# Mutations in an antibody against a DUF952 domain-containing protein

The target is a DUF952 domain-containing protein: MTIFHIAERTDWEAARESGGPYEISTRGQTLADVGFIHASRDEEQVRKVQRAFYADLDDLLLLTIDPEGLDVRHEAVGDDVFPHIYGPLPIEAVIDVRPLPRTR

The starting antibody Fv, numbered sequentially along each chain: VH: QVQLVQSGAEVKKPGASVKVSCKGSGYTFAKYIIHWVRQAPGQRLEWIGEIYPENSATKYNQKFKGRVTLTVDISASTAYMELSSLRSEDTAVYYCARLGIDDAEGGNIWGQGTLVTVSS VL: DVVMTQSPLSLPVTPGEPASISCRSSQSLNKGFALGLFNWYLQKPGQSPQLLIYGASKRASGVPDRFSGSGSGTDFTLKISRVEAEDVGVYYCMQQGFYPFTFGQGTKVEIK

Predicted complex (target, then binder):
């Protein structure tokens, strides 16, 4: 089952150019800062995260991630449970990248 | 409509235990975490802990660890908070709540509160 | 524990005038996963708390646009552009980015 991650364009492009891995969690916080990369199980959770953490930003990408081989744990944030990736995200695990239009 | 309805007020003596219930309706009960928060008279709100009904996973404020137990009965759509070894300082209104990260799907809804009075 | 400190603790206001409440966290909420997990609640007399602002600045559904939130890091502000009689009650800031979740002391807003 694929999972999703909101990335700022510049962070994703930098990881692509370096050959990876991608190590940014939420709003520029790194894997080292937080201990995991925050992800979403579905598009509904993507919208929740966008509203709560990214309401002021327009230049976002939605990464679709194949979780095979990743250490994904399902953990509480607020009243919901989100997938968290404990470890660096290889570029090849990202199987689709699309612009994420602004939400309200 | 999403709703959390709590059991009625309780009067207890020091050393007793209390078990407060919180019934959820209007949403898939097992899908969302229930939090417990209390408010002693004239005091700030104080988070007690949380439980995820899907798997009964819990987290507790360390202040209450060893005295509080959170449980759920999914078939009854009901969460429970049990507080043991009660002291007069435990006199408070106890709330259950969904503390969502946004306002969608009934996120961030509170029960009506349950007054627990501990007196000798 | 992250300590949330509100100022002022008592705020008598004249209807129609602006009001401002500040909240300071003892740890930056820009670090870790805590960014955007800052809320404002209103507890009206005799009621349960109700959400006003989530993500530091987003109004909850049904909250009038006279309420606005701002801030990041350690300093957060709730503003009411024109206070109405229905706005009386105790306002709490809360963080849910670090366990245990913690609330401010509350700011009692009342009509003078």
């Amino acid at each position: 089952m694929t999972i999703f991650h909101i990335a700022e364009r510049t962070d994703w492009e930098a990881a692509r150019e370096s050959g990876g891995p991608y190590e940014i969690s939420t709003r520029g916080q790194t894997l080292a800062d937080v201990g995991f990369i925050h992800a979403s199980r579905d598009e509904e959770q993507v919208r929740k995260v966008q509203r709560a953490f990214y309401a002021d930003l327009d230049d976002l990408l939605l990464l679709t991630i194949d979780p095979e081989g990743l250490d994904v744990r399902h953990e509480a944030v607020g009243d919901d449970v989100f997938p968290h990736i404990y470890g660096p995200l290889p570029i090849e695990a990202v199987i689709d990248v699309r612009p994420l239009p602004r939400t309200r | 409509q999403v709703q959390l309805v709590q059991s009625g007020a309780e009067v207890k003596k020091p050393g007793a235990s209390v078990k407060v219930s919180c019934k959820g309706s209007g949403y898939t009960f097992a899908k969302y975490i229930i939090h417990w928060v209390r408010q002693a008279p004239g005091q700030r709100l104080e988070w007690i802990g949380e439980i995820y009904p899907e798997n009964s996973a819990t987290k507790y404020n360390q202040k209450f660890k060893g005295r509080v137990t959170l449980t759920v009965d999914i078939s009854a759509s009901t969460a429970y908070m049990e507080l043991s070894s009660l002291r007069s300082e435990d006199t408070a209104v106890y709330y259950c709540a969904r503390l969502g990260i946004d306002d969608a799907e009934g996120g961030n809804i509170w029960g009506q509160g349950t007054l627990v009075t501990v007196s000798s | 524990d992250v300590v949330m400190t509100q100022s002022p603790l008592s705020l008598p206001v004249t209807p129609g005038e602006p009001a401002s409440i500040s909240c300071r966290s003892s740890q930056s909420l820009n670090k870790g996963f805590a960014l955007g997990l800052f809320n404002w609640y209103l507890q009206k007399p005799g009621q349960s708390p109700q959400l006003l602002i989530y993500g530091a600045s987003k109004r909850a559904s049904g909250v009038p646009d006279r309420f606005s939130g701002s801030g990041s890091g350690t300093d957060f502000t709730l503003k009411i552009s024109r206070v109405e009689a229905e706005d009386v009650g105790v306002y709490y800031c809360m963080q849910q980015g670090f366990y245990p979740f913690t609330f401010g002391q509350g700011t009692k807003v009342e009509i003078k």

All structures and outcomes here are computed rather than measured, so read every effect on binding as a prediction.

## Heavy tyrosine 32 to tryptophan and arginine 98 to leucine

Q: What happens if we change heavy tyrosine 32 to tryptophan and heavy arginine 98 to leucine?

A: The pair is predicted to be very harmful. In the parent sequence, our best design so far, Tyr32 in CDR-H1 and Arg98 in CDR-H3 both rest against target Asp79, and Arg98 forms a salt bridge with it. The mutant has no reliable modelled pose. Leucine cannot keep that bridge, a plausible cause, though either mutation could contribute. Neither is kept.

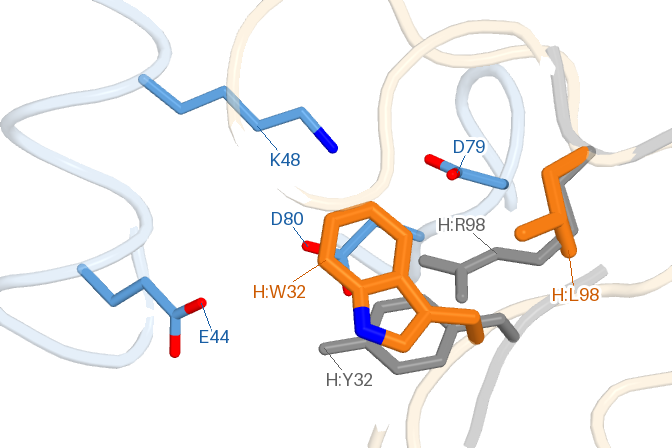
Heavy tyrosine 32 to tryptophan and arginine 98 to leucine, with old side chains gray, new ones orange, and target Glu44, Lys48, Asp79 and Asp80 blue. These views use one predicted model apiece and draw its polar contacts as dashes; some don't hold up in repeat predictions, and the text doesn't count them.

## Heavy arginine 98 to tyrosine

Q: What about heavy arginine 98 to tyrosine alone?

A: This is predicted to be severely harmful, and we keep arginine. Tyrosine offers bulk and a hydroxyl, but no positive charge to pair with target Asp79, and the antibody can no longer be placed with confidence. With only one residue changed, we have better grounds to infer that the salt bridge matters.

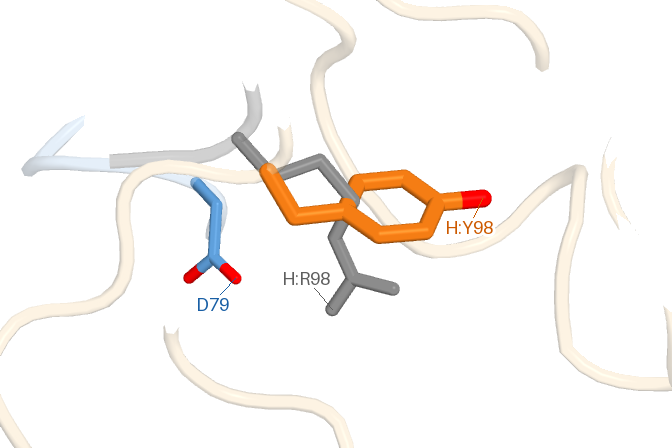
Heavy arginine 98 to tyrosine, beside target Asp79.

## Heavy glycine 100 to histidine

Q: Farther along CDR-H3, how does heavy glycine 100 to histidine fare?

A: The prediction is that it is very harmful, so glycine stays. Gly100 only grazes target Asp79, yet the mutant yields no convincing complex. So slight a contact does not explain the loss; perhaps the ring fits this loop poorly.

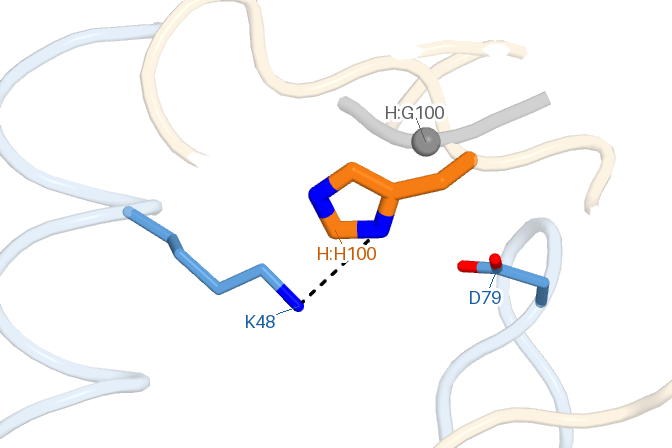
Heavy glycine 100 to histidine, near target Lys48 and Asp79.

## Heavy leucine 99 to arginine

Q: What do you expect from heavy leucine 99 to arginine, also in CDR-H3?

A: It is predicted to be harmless, with no real gain, and the parent sequence stands. Leu99 hydrogen bonds to target Asp79 backbone to backbone, and Arg99 does the same. Nearby, heavy Ile101 picks up contact with target Val49. A main-chain bond needs no particular side chain, which probably explains the tolerance.

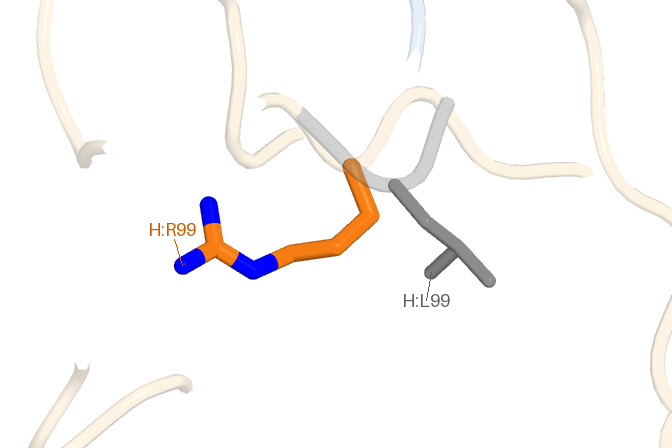
Heavy leucine 99 to arginine, with no target residue close enough to draw.

## Heavy arginine 98 to asparagine and light leucine 35 to aspartate

Q: Suppose we combine heavy arginine 98 to asparagine with light leucine 35 to aspartate. What follows?

A: A strongly harmful effect is predicted, and both are dropped. Light Leu35, in CDR-L1, lies against target Arg27, so an aspartate could in principle pair with that charge. But no trustworthy pose emerges to show it. Losing the bridge from heavy Arg98 to target Asp79 may be enough to explain the result, leaving the aspartate's own effect unknown.

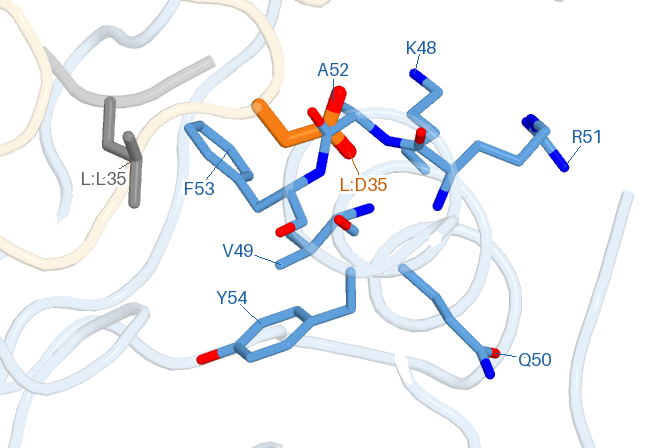
Light leucine 35 to aspartate, overlaid on the parent sequence's pose, with target Lys48 through Tyr54.

## Heavy tyrosine 52 to leucine and glycine 100 to arginine

Q: How about heavy tyrosine 52 to leucine with heavy glycine 100 to arginine?

A: Together they are predicted to be harmless but no better, so neither is adopted. In CDR-H2, leucine preserves the tyrosine's hydrophobic contact with target Val81. Arg100 lies against target Asp79, which glycine hardly reaches, but also approaches the target's positive Lys48 and Arg51. Added contact and repulsion may cancel. Since arginine is accommodated here, size alone seems a poor explanation for the histidine result.

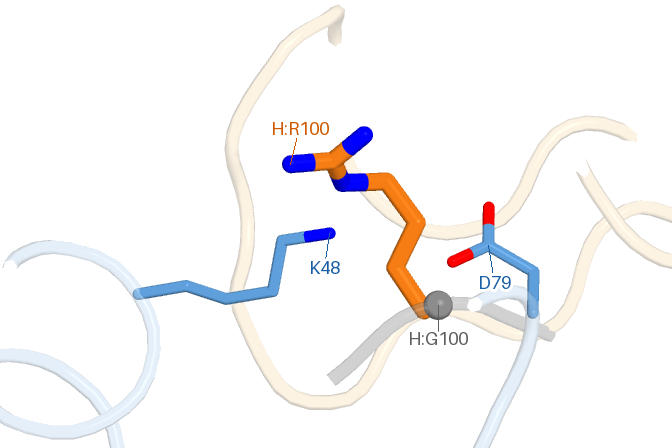
Heavy glycine 100 to arginine, with target Lys48 and Asp79.

## Heavy isoleucine 33 to leucine and glutamate 105 to tyrosine

Q: What comes of heavy isoleucine 33 to leucine plus heavy glutamate 105 to tyrosine?

A: This combination is predicted to be helpful, and it becomes the parent sequence. In CDR-H1, Leu33 retains the isoleucine's contacts with target Ala76 and Asp79, including the backbone hydrogen bond to Asp79, and also reaches Asp80. In CDR-H3, Glu105 puts a negative charge near target Glu44, whereas neutral Tyr105 settles against that residue. Closer packing, less repulsion or both could be responsible.

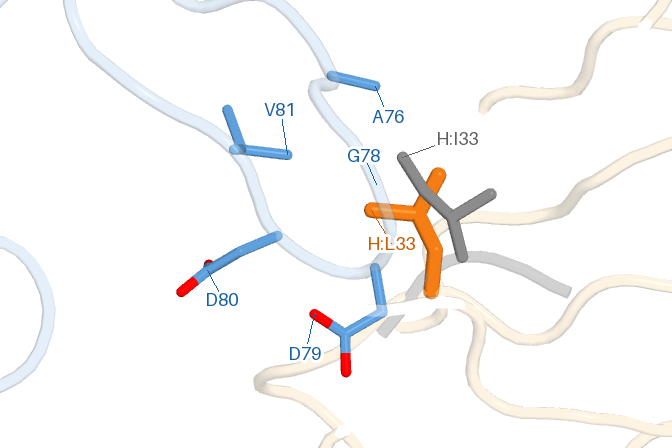
Heavy isoleucine 33 to leucine, with target Ala76 and Gly78 through Val81.

## Light phenylalanine 33 to tryptophan

Q: What does a larger ring do in CDR-L1, with light phenylalanine 33 to tryptophan?

A: The swap is predicted to be neutral and is not carried forward. Phe33 nestles among target Thr26, Phe36, His38, Phe53 and Val77. Tryptophan keeps Phe36, His38 and Val77, loses Thr26 and Phe53, and gains His84. This largely aromatic patch seems to accept either ring about equally.

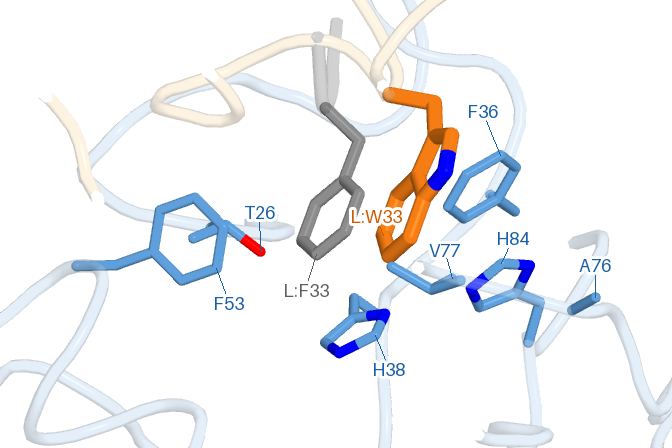
Light phenylalanine 33 to tryptophan, among target residues including Phe36, His38, Phe53, Val77 and His84.

## Heavy histidine 35 to leucine and arginine 98 to asparagine

Q: Where do heavy histidine 35 to leucine and heavy arginine 98 to asparagine take us?

A: They are predicted to be highly harmful, and we discard them. His35 in CDR-H1 hydrogen bonds to the backbone of target Gly78, which leucine's side chain cannot do. Asparagine removes a positive charge near target Lys48, but also forfeits the bridge to Asp79. No dependable pose remains, plausibly because polar links to this target loop are gone, though we cannot apportion the loss.

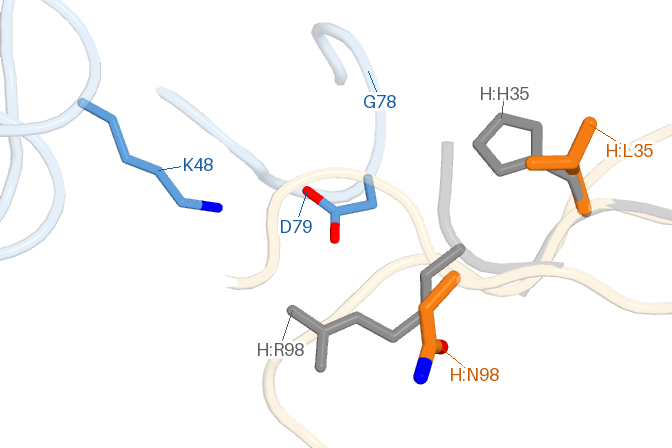
Heavy histidine 35 to leucine and arginine 98 to asparagine, overlaid on the parent sequence's pose, with target Lys48, Gly78 and Asp79.

## Heavy isoleucine 101 to aspartate and alanine 104 to tryptophan

Q: How does CDR-H3 respond to heavy isoleucine 101 to aspartate and heavy alanine 104 to tryptophan?

A: The predicted effect is very harmful, so the parent sequence is unchanged. Ile101 sits against target Lys48, Ala52 and Val77, while Ala104 just brushes target Arg51. The mutant's placement is uncertain. Burying a carboxylate at a mostly nonpolar contact may be costly even with a lysine nearby, and tryptophan may add crowding.

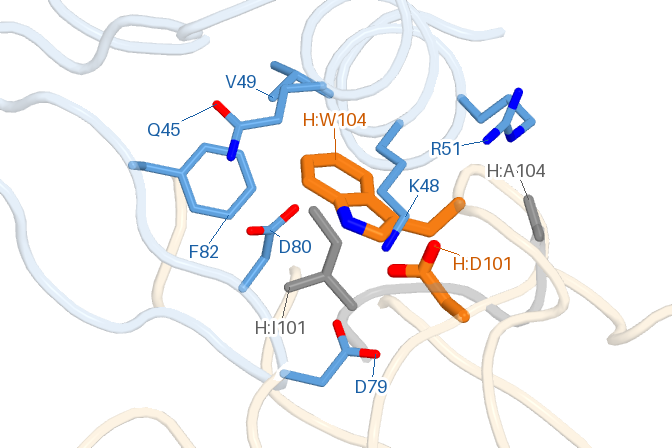
Heavy isoleucine 101 to aspartate and alanine 104 to tryptophan, overlaid on the parent sequence's pose, with target residues including Lys48, Val49 and Arg51.

## Heavy leucine 33 to tyrosine and isoleucine 101 to tryptophan

Q: What if we introduce aromatics, heavy leucine 33 to tyrosine and heavy isoleucine 101 to tryptophan?

A: These are predicted to be very harmful together, and neither stays. Leu33 fits against target Ala76, Asp79 and Asp80, while Ile101 lies between the target's helix and its Val77. With the rings, no credible complex is found. One or both sites may lack room for more than an aliphatic side chain.

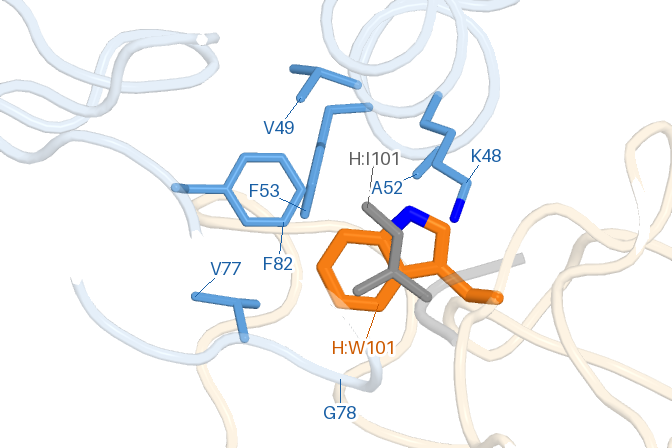
Heavy isoleucine 101 to tryptophan, overlaid on the parent sequence's pose, with target residues including Lys48, Ala52, Phe53 and Val77.

## Heavy tyrosine 105 to glutamate and light glycine 36 to phenylalanine

Q: What results from returning heavy tyrosine 105 to glutamate while changing light glycine 36 to phenylalanine?

A: The pair is predicted to be helpful, and both enter the parent sequence. Light Gly36 in CDR-L1 scarcely meets target Phe53, whereas phenylalanine presses against both Phe53 and Arg27, suitable partners for an aromatic ring. Heavy Glu105 still touches target Glu44 but restores the like-charge pairing. The new ring is thus the likelier source of the gain, although no mutant isolates it.

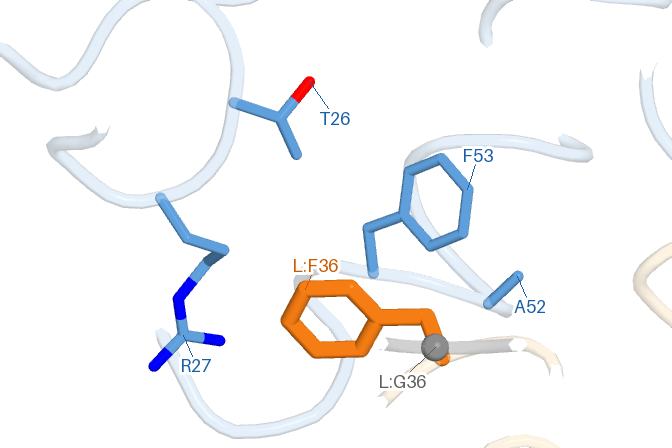
Light glycine 36 to phenylalanine, with target Thr26, Arg27, Ala52 and Phe53.

## Heavy leucine 33 to glycine and glycine 107 to phenylalanine

Q: What is your guess for heavy leucine 33 to glycine with heavy glycine 107 to phenylalanine?

A: This is predicted to be strongly harmful and is set aside. Glycine removes the side chain that lies along target Ala76, Asp79 and Asp80. Phenylalanine adds bulk in CDR-H3, where Gly107 only skims Asp79. A cavity, a clash or altered loop shape could be at fault; without a reliable pose, we cannot tell.

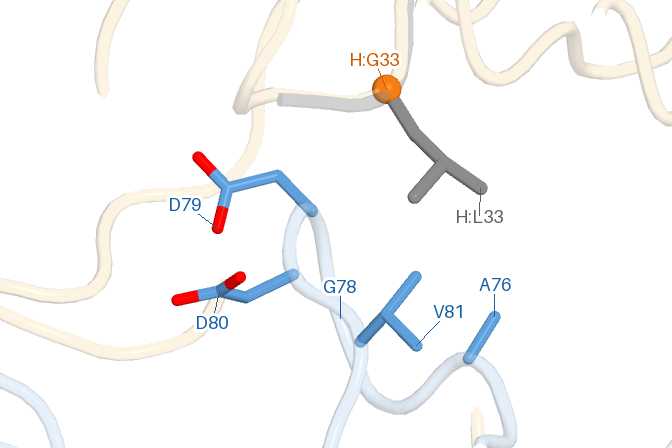
Heavy leucine 33 to glycine, overlaid on the parent sequence's pose, with target Ala76 and Gly78 through Val81.

## Heavy glycine 100 to leucine and light phenylalanine 36 to asparagine

Q: And heavy glycine 100 to leucine with light phenylalanine 36 to asparagine?

A: A very harmful outcome is predicted, so we keep neither. Small, polar asparagine is unlikely to replace the ring's packing against target Arg27 and Phe53. Leucine enters where heavy Gly100 lightly contacts target Gly78 and Asp79, a position with mixed results for histidine and arginine. The complex cannot be modelled confidently, and either mutation might be why.

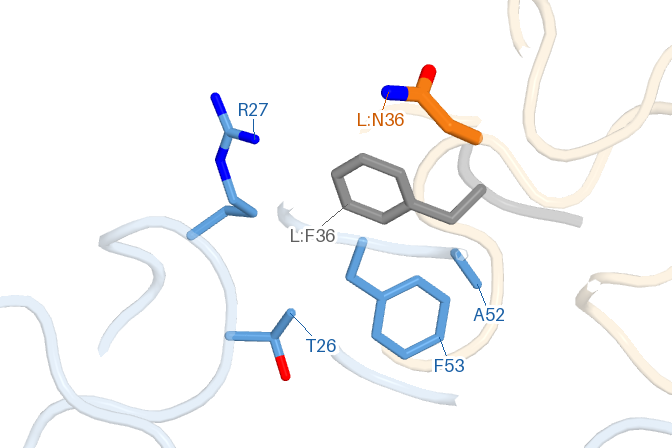
Light phenylalanine 36 to asparagine, overlaid on the parent sequence's pose, with target Thr26, Arg27, Ala52 and Phe53.

## Light lysine 58 to asparagine

Q: In CDR-L2, what does light lysine 58 to asparagine do?

A: It is predicted to be helpful and joins the parent sequence. Lys58 touches target Ala52 and hydrogen bonds to its backbone. Asn58 gives up the packing but bonds to the backbones of both Arg51 and Ala52. A short, neutral amide probably suits this part of the helix better than a long, flexible cation.

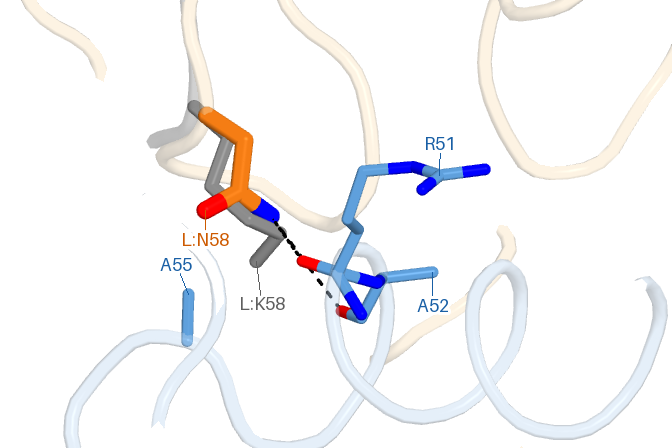
Light lysine 58 to asparagine, with target Arg51, Ala52 and Ala55.

## The resulting design

The best design overall is: VH: QVQLVQSGAEVKKPGASVKVSCKGSGYTFAKYLIHWVRQAPGQRLEWIGEIYPENSATKYNQKFKGRVTLTVDISASTAYMELSSLRSEDTAVYYCARLGIDDAEGGNIWGQGTLVTVSS VL: DVVMTQSPLSLPVTPGEPASISCRSSQSLNKGFALFLFNWYLQKPGQSPQLLIYGASNRASGVPDRFSGSGSGTDFTLKISRVEAEDVGVYYCMQQGFYPFTFGQGTKVEIK

It differs from the start by heavy isoleucine 33 to leucine, light glycine 36 to phenylalanine and light lysine 58 to asparagine. It is predicted to be far better than the starting antibody, with moderate confidence in the modelled interface.

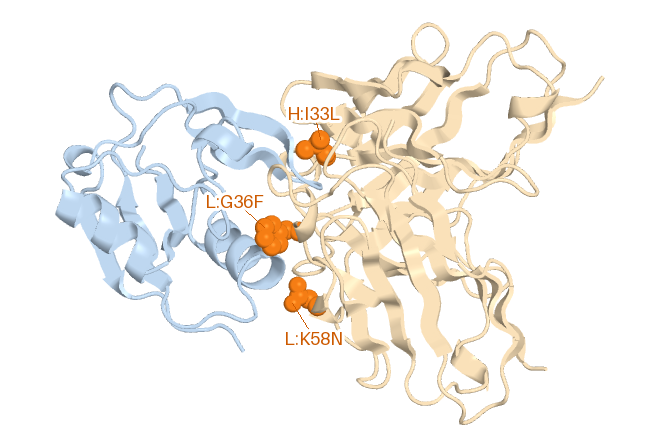
The final complex, with the target pale blue, the antibody pale orange and side chains that differ from the start as orange spheres.

## What this target wants from a binder

The predictions favor a heavy chain that holds the target's Gly78 and Asp79 loop, using positive Arg98 for the salt bridge, polar His35 for a hydrogen bond, and the backbones of positions 33 and 99. They favor medium aliphatic side chains at heavy 33 and 101, while heavy Asp102, never varied, pairs with target Arg51.

On the light chain, they favor aromatics at 33, against target Phe36, His38 and Val77, and probably at 36, against target Arg27 and Phe53. A short amide at light 58 suits the backbone of target Arg51 and Ala52.

Heavy 52 and 99 appear more forgiving, while heavy 100 depends on the substitute and is safest as glycine. The predictions argue most clearly against replacing heavy Arg98. On the weaker evidence of paired mutations, they also discourage leucine at heavy 35, glycine or tyrosine at heavy 33, and a negative charge or bulky ring at heavy 101.